# Side-chain swaps in a nanobody against sigma-70

The target is RNA polymerase subunit sigma-70 from *Sellimonas intestinalis*.

Target sequence: MDKKILEDYIDACEFIKETEAEIKKLEMKKRFVQDKVRGSNPDWPYEERSFSLGGSVETAADAFTLAREKRILEEQRKVASDLKLGVEEWMKEIPFRMQRIIRYKFFNRLSWEEVAMLMGQKCTAGSVRMEYQRFMEEN

Starting nanobody, numbered sequentially along the chain: QVQLVESGGGLVQVGGSLRLSCVVSGSITYVILDGWYRQAPGKRREMVADIFRDGETFYAGSVKGRFTISRDNAKKTSYLQMNNVKPEDTGVYYCRLLMGRNYWGQGTQVTVSS

Backbone model:
């Protein structure tokens, strides 16, 4: 196993966050459009249909985009899970100290300050981060 | 290292057809989708078509019924068949490969003339 599996896992997690953010934006936009339609006189928009034409077109495009993003998110999560399994196998081949650092930082998503606190009294955020960086550069 | 190379772009008359190809070199693992995007001058890059690993496809409304995305896994190649092209189809077309991360081609120019 190659250290690139860890880098791929980190990237996959960042792309998941981006996709989740896009889904949230689209869901908030959908609610706004629905509230705007509901806030009008119930009989008036029904009889004229002018705003529903614009809203229908926008809602259909948003529904398409939302479905596509959710499909992508589903696949991204499967890929990240498979990558994580590969990272676990790769970590069996590296020093236990580095395994702890990687788990704290990237699986538990802690800050370098938090990792340093967990690794011991003589560790700083800078020292632990540099230790990780040197390890990744040498491999 | 994964690299994507588009080909097949060029000049095409309105109502004509053109086929774009995207060849992938390098190791392909954990593929989510192959996609095609385009960018017209002064506009943002927009999605044109996606094909997922299971064959499910998504098309932008402006190209649905005219464009077809397909994939040949043996050749590590995706295709965009552009039929009945319109002036608004003019732009630089980019292929995309989504795995754990995004990979983009350099782009190929498509110009639709009357």
């Amino acid at each position: 196993m190659d250290k690139k599996i860890l880098e791929d896992y980190i990237d996959a997690c960042e792309f998941i966050k981006e996709t989740e953010a896009e889904i949230k934006k689209l869901e908030m936009k959908k609610r706004f459009v629905q509230d705007k339609v509901r806030g009008s006189n119930p009989d008036w928009p029904y009889e004229e249909r002018s705003f529903s034409l614009g809203g229908s077109v926008e809602t259909a495009a948003d529904a398409f985009t939302l479905a596509r993003e959710k499909r992508i998110l589903e696949e991204q999560r499967k890929v990240a899970s498979d990558l994580k399994l590969g990272v676990e196998e790769w970590m069996k081949e590296i020093p236990f100290r580095m395994q702890r650092i990687i788990r704290y930082k990237f699986f538990n998503r802690l800050s370098w300050e938090e990792v340093a606190m967990l690794m011991g009294q003589k560790c700083t955020a800078g020292s632990v981060r540099m230790e990780y960086q040197r390890f990744m550069e040498e491999n | 290292q994964v690299q994507l190379v588009e080909s097949g772009g060029g000049l095409v008359q309105v109502g004509g057809s053109l086929r774009l190809s995207c060849v992938v070199s390098g190791s392909i693992t954990y593929v989510i989708l192959d996609g095609w995007y385009r960018q017209a001058p002064g506009k943002r890059r927009e999605m044109v078509a996606d094909i997922f690993r299971d064959g499910e496809t998504f098309y932008a409304g402006s190209v649905k019924g005219r464009f077809t995305i397909s994939r040949d896994n043996a050749k590590k190649t995706s295709y965009l068949q552009m039929n009945n092209v319109k002036p608004e189809d003019t732009g630089v077309y980019y292929c995309r490969l989504l795995m754990g991360r995004n990979y983009w081609g350099q782009g190929t120019q498509v110009t639709v003339s009357s």

All structures and binding outcomes here are computed, not measured.

1. The first candidate carries F52G, Y59G and R96F. Binder Phe52 packs against target Arg71 and Ile72, Tyr59 grazes target Phe64, and Arg96 sits near the like-charged target Arg68. Do these swaps help or hurt?

Prediction: They hurt. The binder shifts, Gly52 makes only glancing contact, and binder Asp54 and Glu56 lose their salt bridges to target Arg71. Losing the ring at 52 probably outweighs any relief of repulsion at 96.

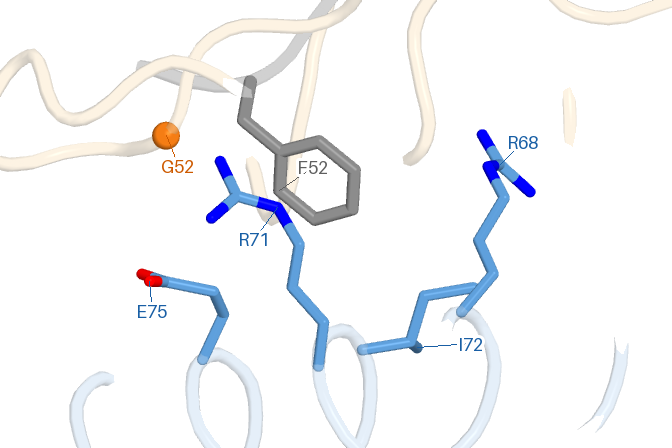
F52G near target Arg68, Arg71, Ile72 and Glu75, with the old side chain gray, the new one orange and target residues blue. These views use one predicted model apiece and draw its polar contacts as dashes; the description keeps to bonds found in a majority of the models.

2. Binder Phe58, in CDR2, lies against target Phe64, Arg68 and Arg71, while Gly100, in CDR3, brushes target Asp11, Ala12, Phe15 and Val79. Do F58Y and G100S tighten or loosen the modelled complex?

Prediction: They tighten it, making this the running best. Tyr58 keeps the Phe64 and Arg68 contacts. Ser100 packs against target Asp8 and Ala12 and forms a backbone hydrogen bond with Ala12, possibly anchoring the loop.

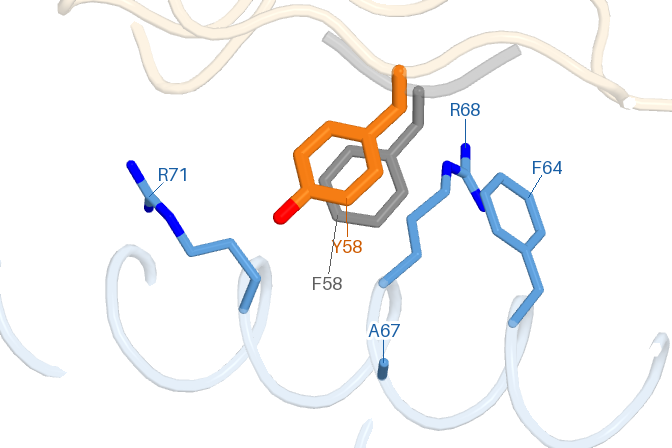
F58Y beside target Phe64, Ala67, Arg68 and Arg71.

3. Say we introduce Y59A and S100R, replacing a tyrosine that skims target Phe64 and the serine against target Asp8 and Ala12. Gain, loss, or no real change in binding?

Prediction: Loss. Arg100 forms a salt bridge with Asp8 but gives up Ala12 and approaches the positive target Lys4. It may suit this spot poorly, though Y59A could also contribute.

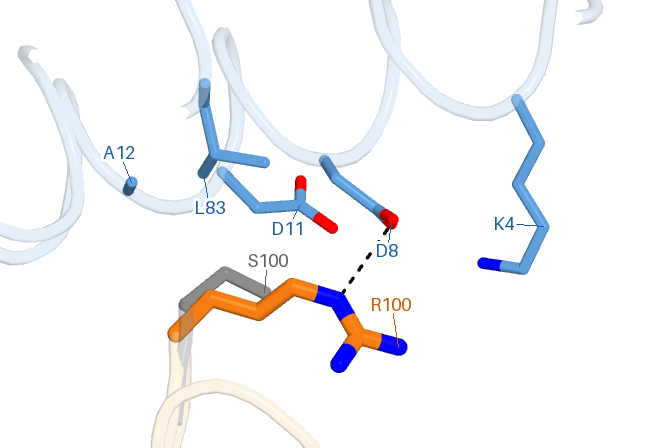
S100R among target Lys4, Asp8, Asp11 and Ala12.

4. Binder Leu33, in CDR1, packs against target Ile72, and Asp50, in CDR2, forms a salt bridge with target Arg68. Does the L33I, D50T candidate enhance binding?

Prediction: No, it greatly reduces binding. Both new side chains scarcely reach their partners, and binder Tyr37 loses its hydrogen bond to Arg68. Weakening a hydrophobic contact and a charge pair together probably explains the drop.

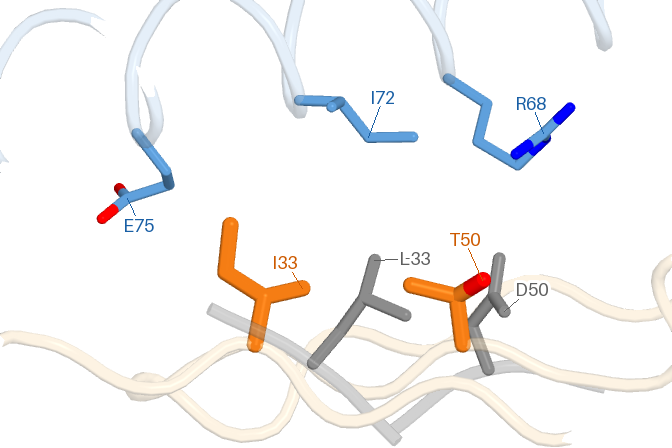
L33I and D50T facing target Arg68, Ile72 and Glu75.

5. Binder Tyr30 rests on target Val79, Asp82 and Leu83, Asp50 pairs with target Arg68, and Asn102 touches target Phe15. Do Y30M, D50W and N102Y help or hurt?

Prediction: They hurt badly. Met30 and Tyr102 keep the old contacts. Trp50 packs against target Arg68 and Ile72, but the salt bridge and binder Tyr37's hydrogen bond disappear. A bulky ring replacing the arginine's polar partner is the likeliest cause.

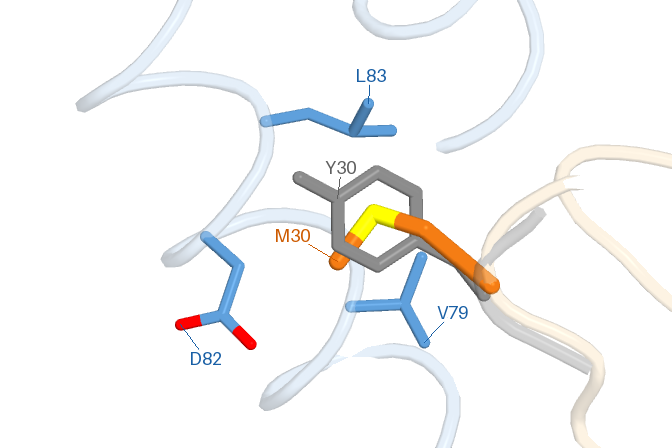
Y30M beside target Val79, Asp82 and Leu83.

6. F52L replaces the ring lying across target Arg71, Ile72 and Glu75, and S100G removes the side chain beside target Asp8 and Ala12. Is the modelled complex tighter or looser?

Prediction: Looser. Leu52 holds only Arg71. Gly100 keeps the backbone hydrogen bond but loses the packing, and binder Asp54 nears the like-charged Glu75. Reduced surface contact at either position could be responsible.

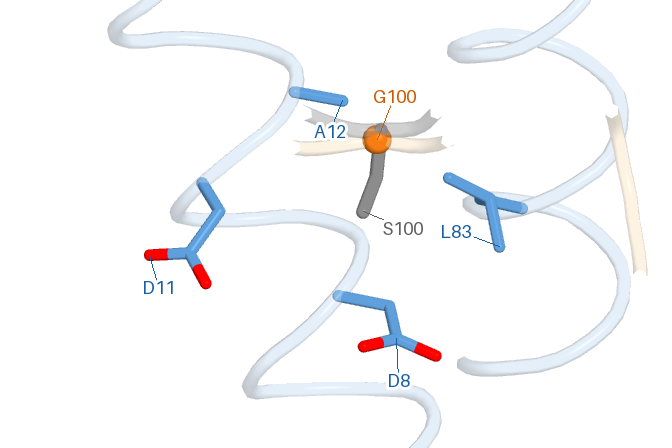
S100G near target Asp8, Asp11, Ala12 and Leu83.

7. Suppose we make F52E, R96M and S100Y. Binder Phe52 covers target Arg71, Ile72 and Glu75, Arg96 neighbours target Arg68, and Ser100 meets target Asp8 and Ala12. Gain, loss, or no real change?

Prediction: Loss. Tyr100 adds packing and a hydrogen bond to Asp8, while Met96 removes a repulsion. However, Glu52 pairs with Arg71 as binder Asp54 and Glu56 lose their bridges to it. The new acid seems to displace existing partners while sacrificing the ring's packing.

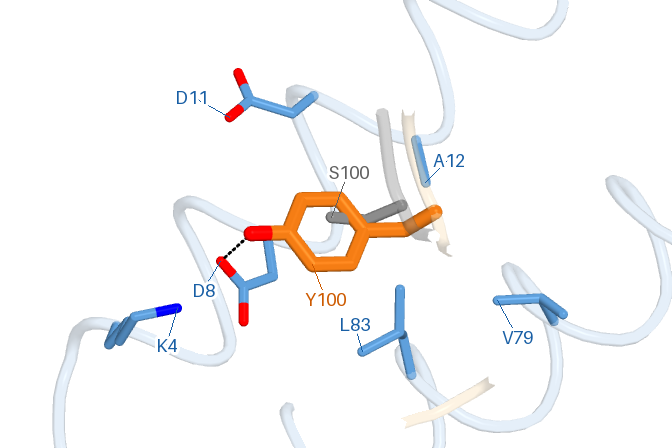
S100Y among target Asp8, Asp11, Ala12 and Leu83.

8. Binder Asp50 bridges to target Arg68, and Arg101 leans on target Asp11. Does the D50Q, R101K candidate enhance binding?

Prediction: No, binding is essentially unaltered, and the running best stays. Gln50 hydrogen-bonds to Arg68, and Lys101 still touches Asp11. A neutral polar partner can apparently serve Arg68, even without binder Tyr37's hydrogen bond.

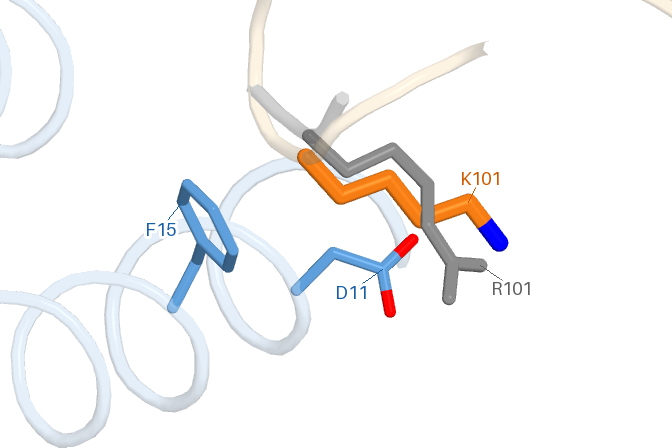
R101K beside target Asp11 and Phe15.

9. Now D50Q, at the salt bridge to target Arg68, comes with Y30K, at the ring covering target Val79, Asp82 and Leu83. Does the pair help or hurt?

Prediction: It hurts. Lys30 bridges to Asp82 but abandons both hydrophobic residues, and Gln50 merely packs against Arg68 this time. Since D50Q was tolerated in candidate 8, suspicion falls mainly on Y30K.

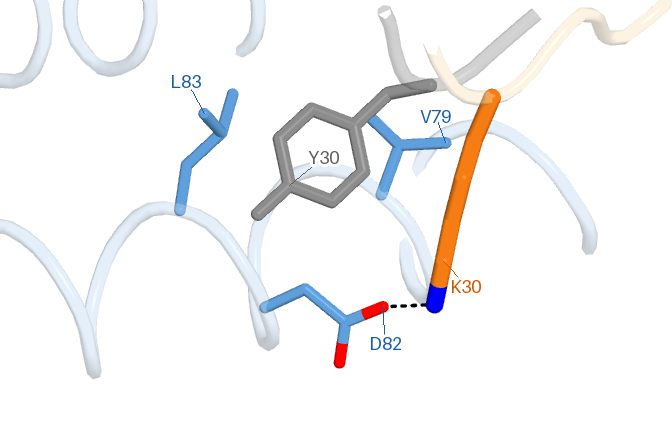
Y30K facing target Val79, Asp82 and Leu83.

10. Binder Ile32, in CDR1, packs against target Glu75, Gln76 and Val79, while Tyr59 only grazes target Phe64. Do I32V and Y59V tighten or loosen the modelled complex?

Prediction: They tighten it, and both enter the running best. The valines make the same contacts as their predecessors, and binder Tyr58 picks up target Arg71. These small differences do not clearly explain the gain.

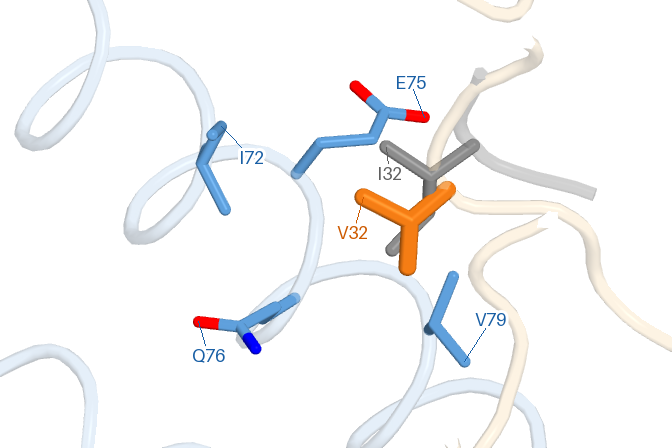
I32V against target Glu75, Gln76 and Val79.

11. Say we add V32A, R53N and S100D. Binder Val32 touches target Glu75, Gln76 and Val79, Arg53 bridges to target Glu75 and Asp82, and Ser100 meets target Asp8 and Ala12. What happens to binding?

Prediction: A large loss. Ala32 retains only Glu75, Asn53 loses both bridges, and Asp100 lands beside the negative target Asp8 and Asp11. Repulsion and lost contacts plausibly add up.

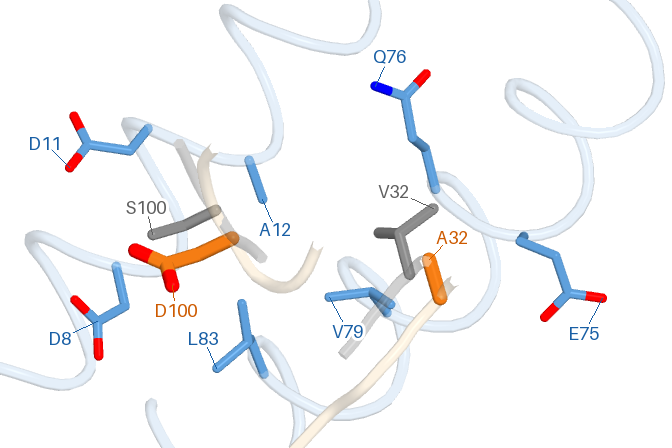
S100D and V32A with target Asp8, Asp11, Ala12, Glu75, Gln76 and Val79.

12. Binder Glu56 pairs with target Arg71, and Tyr58 spans target Phe64, Arg68 and Arg71. Does the E56D, Y58V candidate enhance binding?

Prediction: No, binding barely changes, and neither swap is kept. Asp56 preserves the salt bridge, while Val58 holds only Phe64. The ring's contacts with the arginines seem dispensable here.

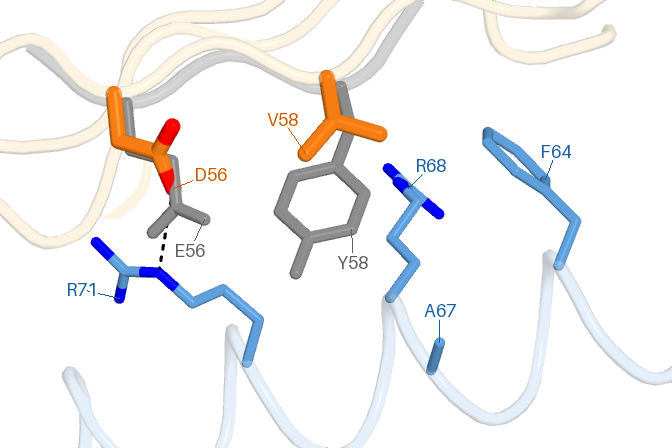
Y58V and E56D near target Phe64, Arg68 and Arg71.

13. Binder Asp50 bridges to target Arg68, Arg53 bridges to target Glu75 and Asp82, and Val59 skims target Phe64. Do D50E, R53A and V59I help or hurt?

Prediction: Neither, so the running best stands. Glu50 keeps its bridge, Ile59 stays peripheral, and Ala53 loses contact. Arg53 thus appears nonessential, which points toward V32A or S100D as the trouble in candidate 11.

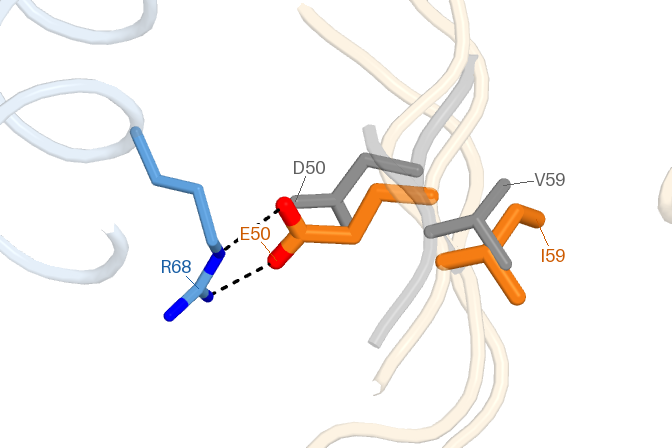
D50E and V59I, shown with target Arg68.

14. D54S changes an acid paired with target Arg71, and N102W enlarges a side chain touching target Phe15. Is the modelled complex tighter or looser?

Prediction: Neither, and the swaps are dropped. Ser54 hydrogen-bonds to Arg71, and Trp102 packs against Phe15. With binder Glu56 still supplying a negative charge, a hydrogen bond at 54 may suffice.

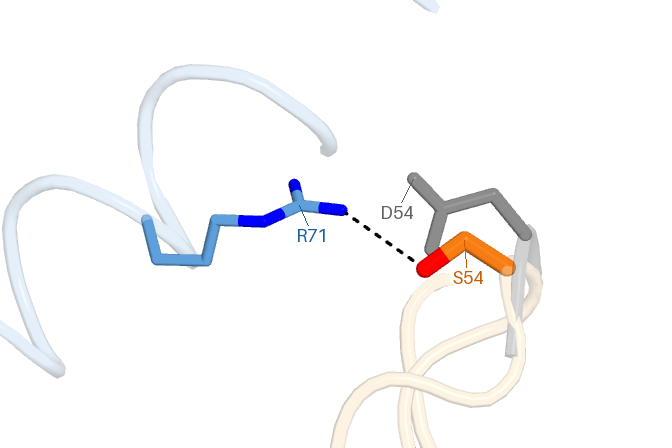
D54S beside target Arg71.

15. Suppose we make F52Y, at the ring on target Arg71, Ile72 and Glu75, and E56K, at an acid bridging to Arg71. Gain, loss, or no real change?

Prediction: No real change, so the running best remains. Tyr52 keeps all three contacts, while Lys56 hardly meets Arg71. The preserved ring and binder Asp54 probably hold this region together despite the charge reversal.

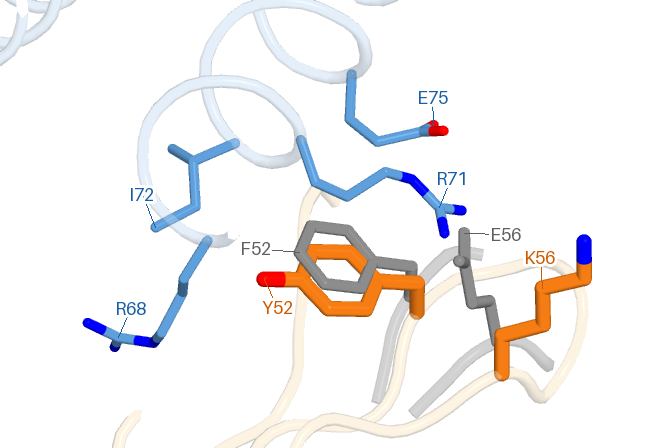
F52Y and E56K near target Arg71, Ile72 and Glu75.

16. Binder Glu56 bridges to target Arg71, Met99 has no stable target contact, and Asn102 rests on target Phe15. Does the E56D, M99K, N102S candidate enhance binding?

Prediction: Yes, and it becomes the running best. Asp56 keeps the bridge, Lys99 stays clear of the target, and Ser102 only brushes Phe15. Binder Tyr30 trades target Val79 for Ile5. The contacts offer no clear explanation, and no single swap can take the credit.

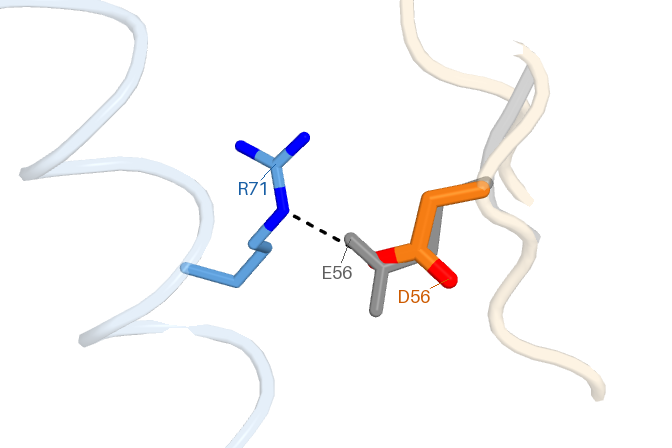
E56D beside target Arg71.

Candidate 16 is the best overall, predicted to bind far better than the start, with a confidently modelled interface. It carries I32V, E56D, F58Y, Y59V, M99K, G100S and N102S.

Final sequence: QVQLVESGGGLVQVGGSLRLSCVVSGSITYVVLDGWYRQAPGKRREMVADIFRDGDTYVAGSVKGRFTISRDNAKKTSYLQMNNVKPEDTGVYYCRLLKSRSYWGQGTQVTVSS

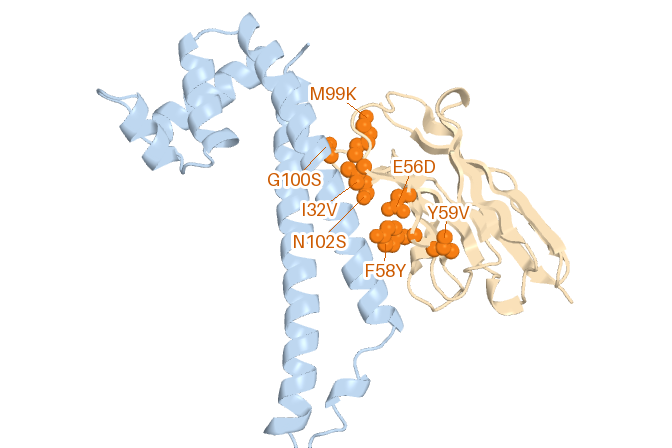
The final complex, with the target pale blue, the binder pale orange and side chains that differ from the start as orange spheres.

On this helical target surface, the predictions favor polar partners for two arginines, surrounded by close packing. Target Arg68 is best served by an acid at binder position 50, with glutamine sometimes adequate. Target Arg71 pairs with acids at 54 and 56, though either seems individually replaceable, and lies against position 52, where an aromatic ring is preferred.

The favored packing comes from binder Tyr30 on target Leu83, Val32 on target Gln76 and Val79, and Leu33 on target Ile72. Small, neutral Ser100 fits beside target Asp8 and Ala12, with a basic residue at 101 near target Asp11. Positions 53, 58 and 102 look more permissive.

Because swaps were tested in groups, the cautions are inferences. The predictions argue against threonine or tryptophan at binder position 50, losing the ring at 52, alanine at 32, and large or charged side chains at 100. They also discourage trading packing for a new salt bridge, which fares poorly in candidates with that exchange at 30, 52 or 100.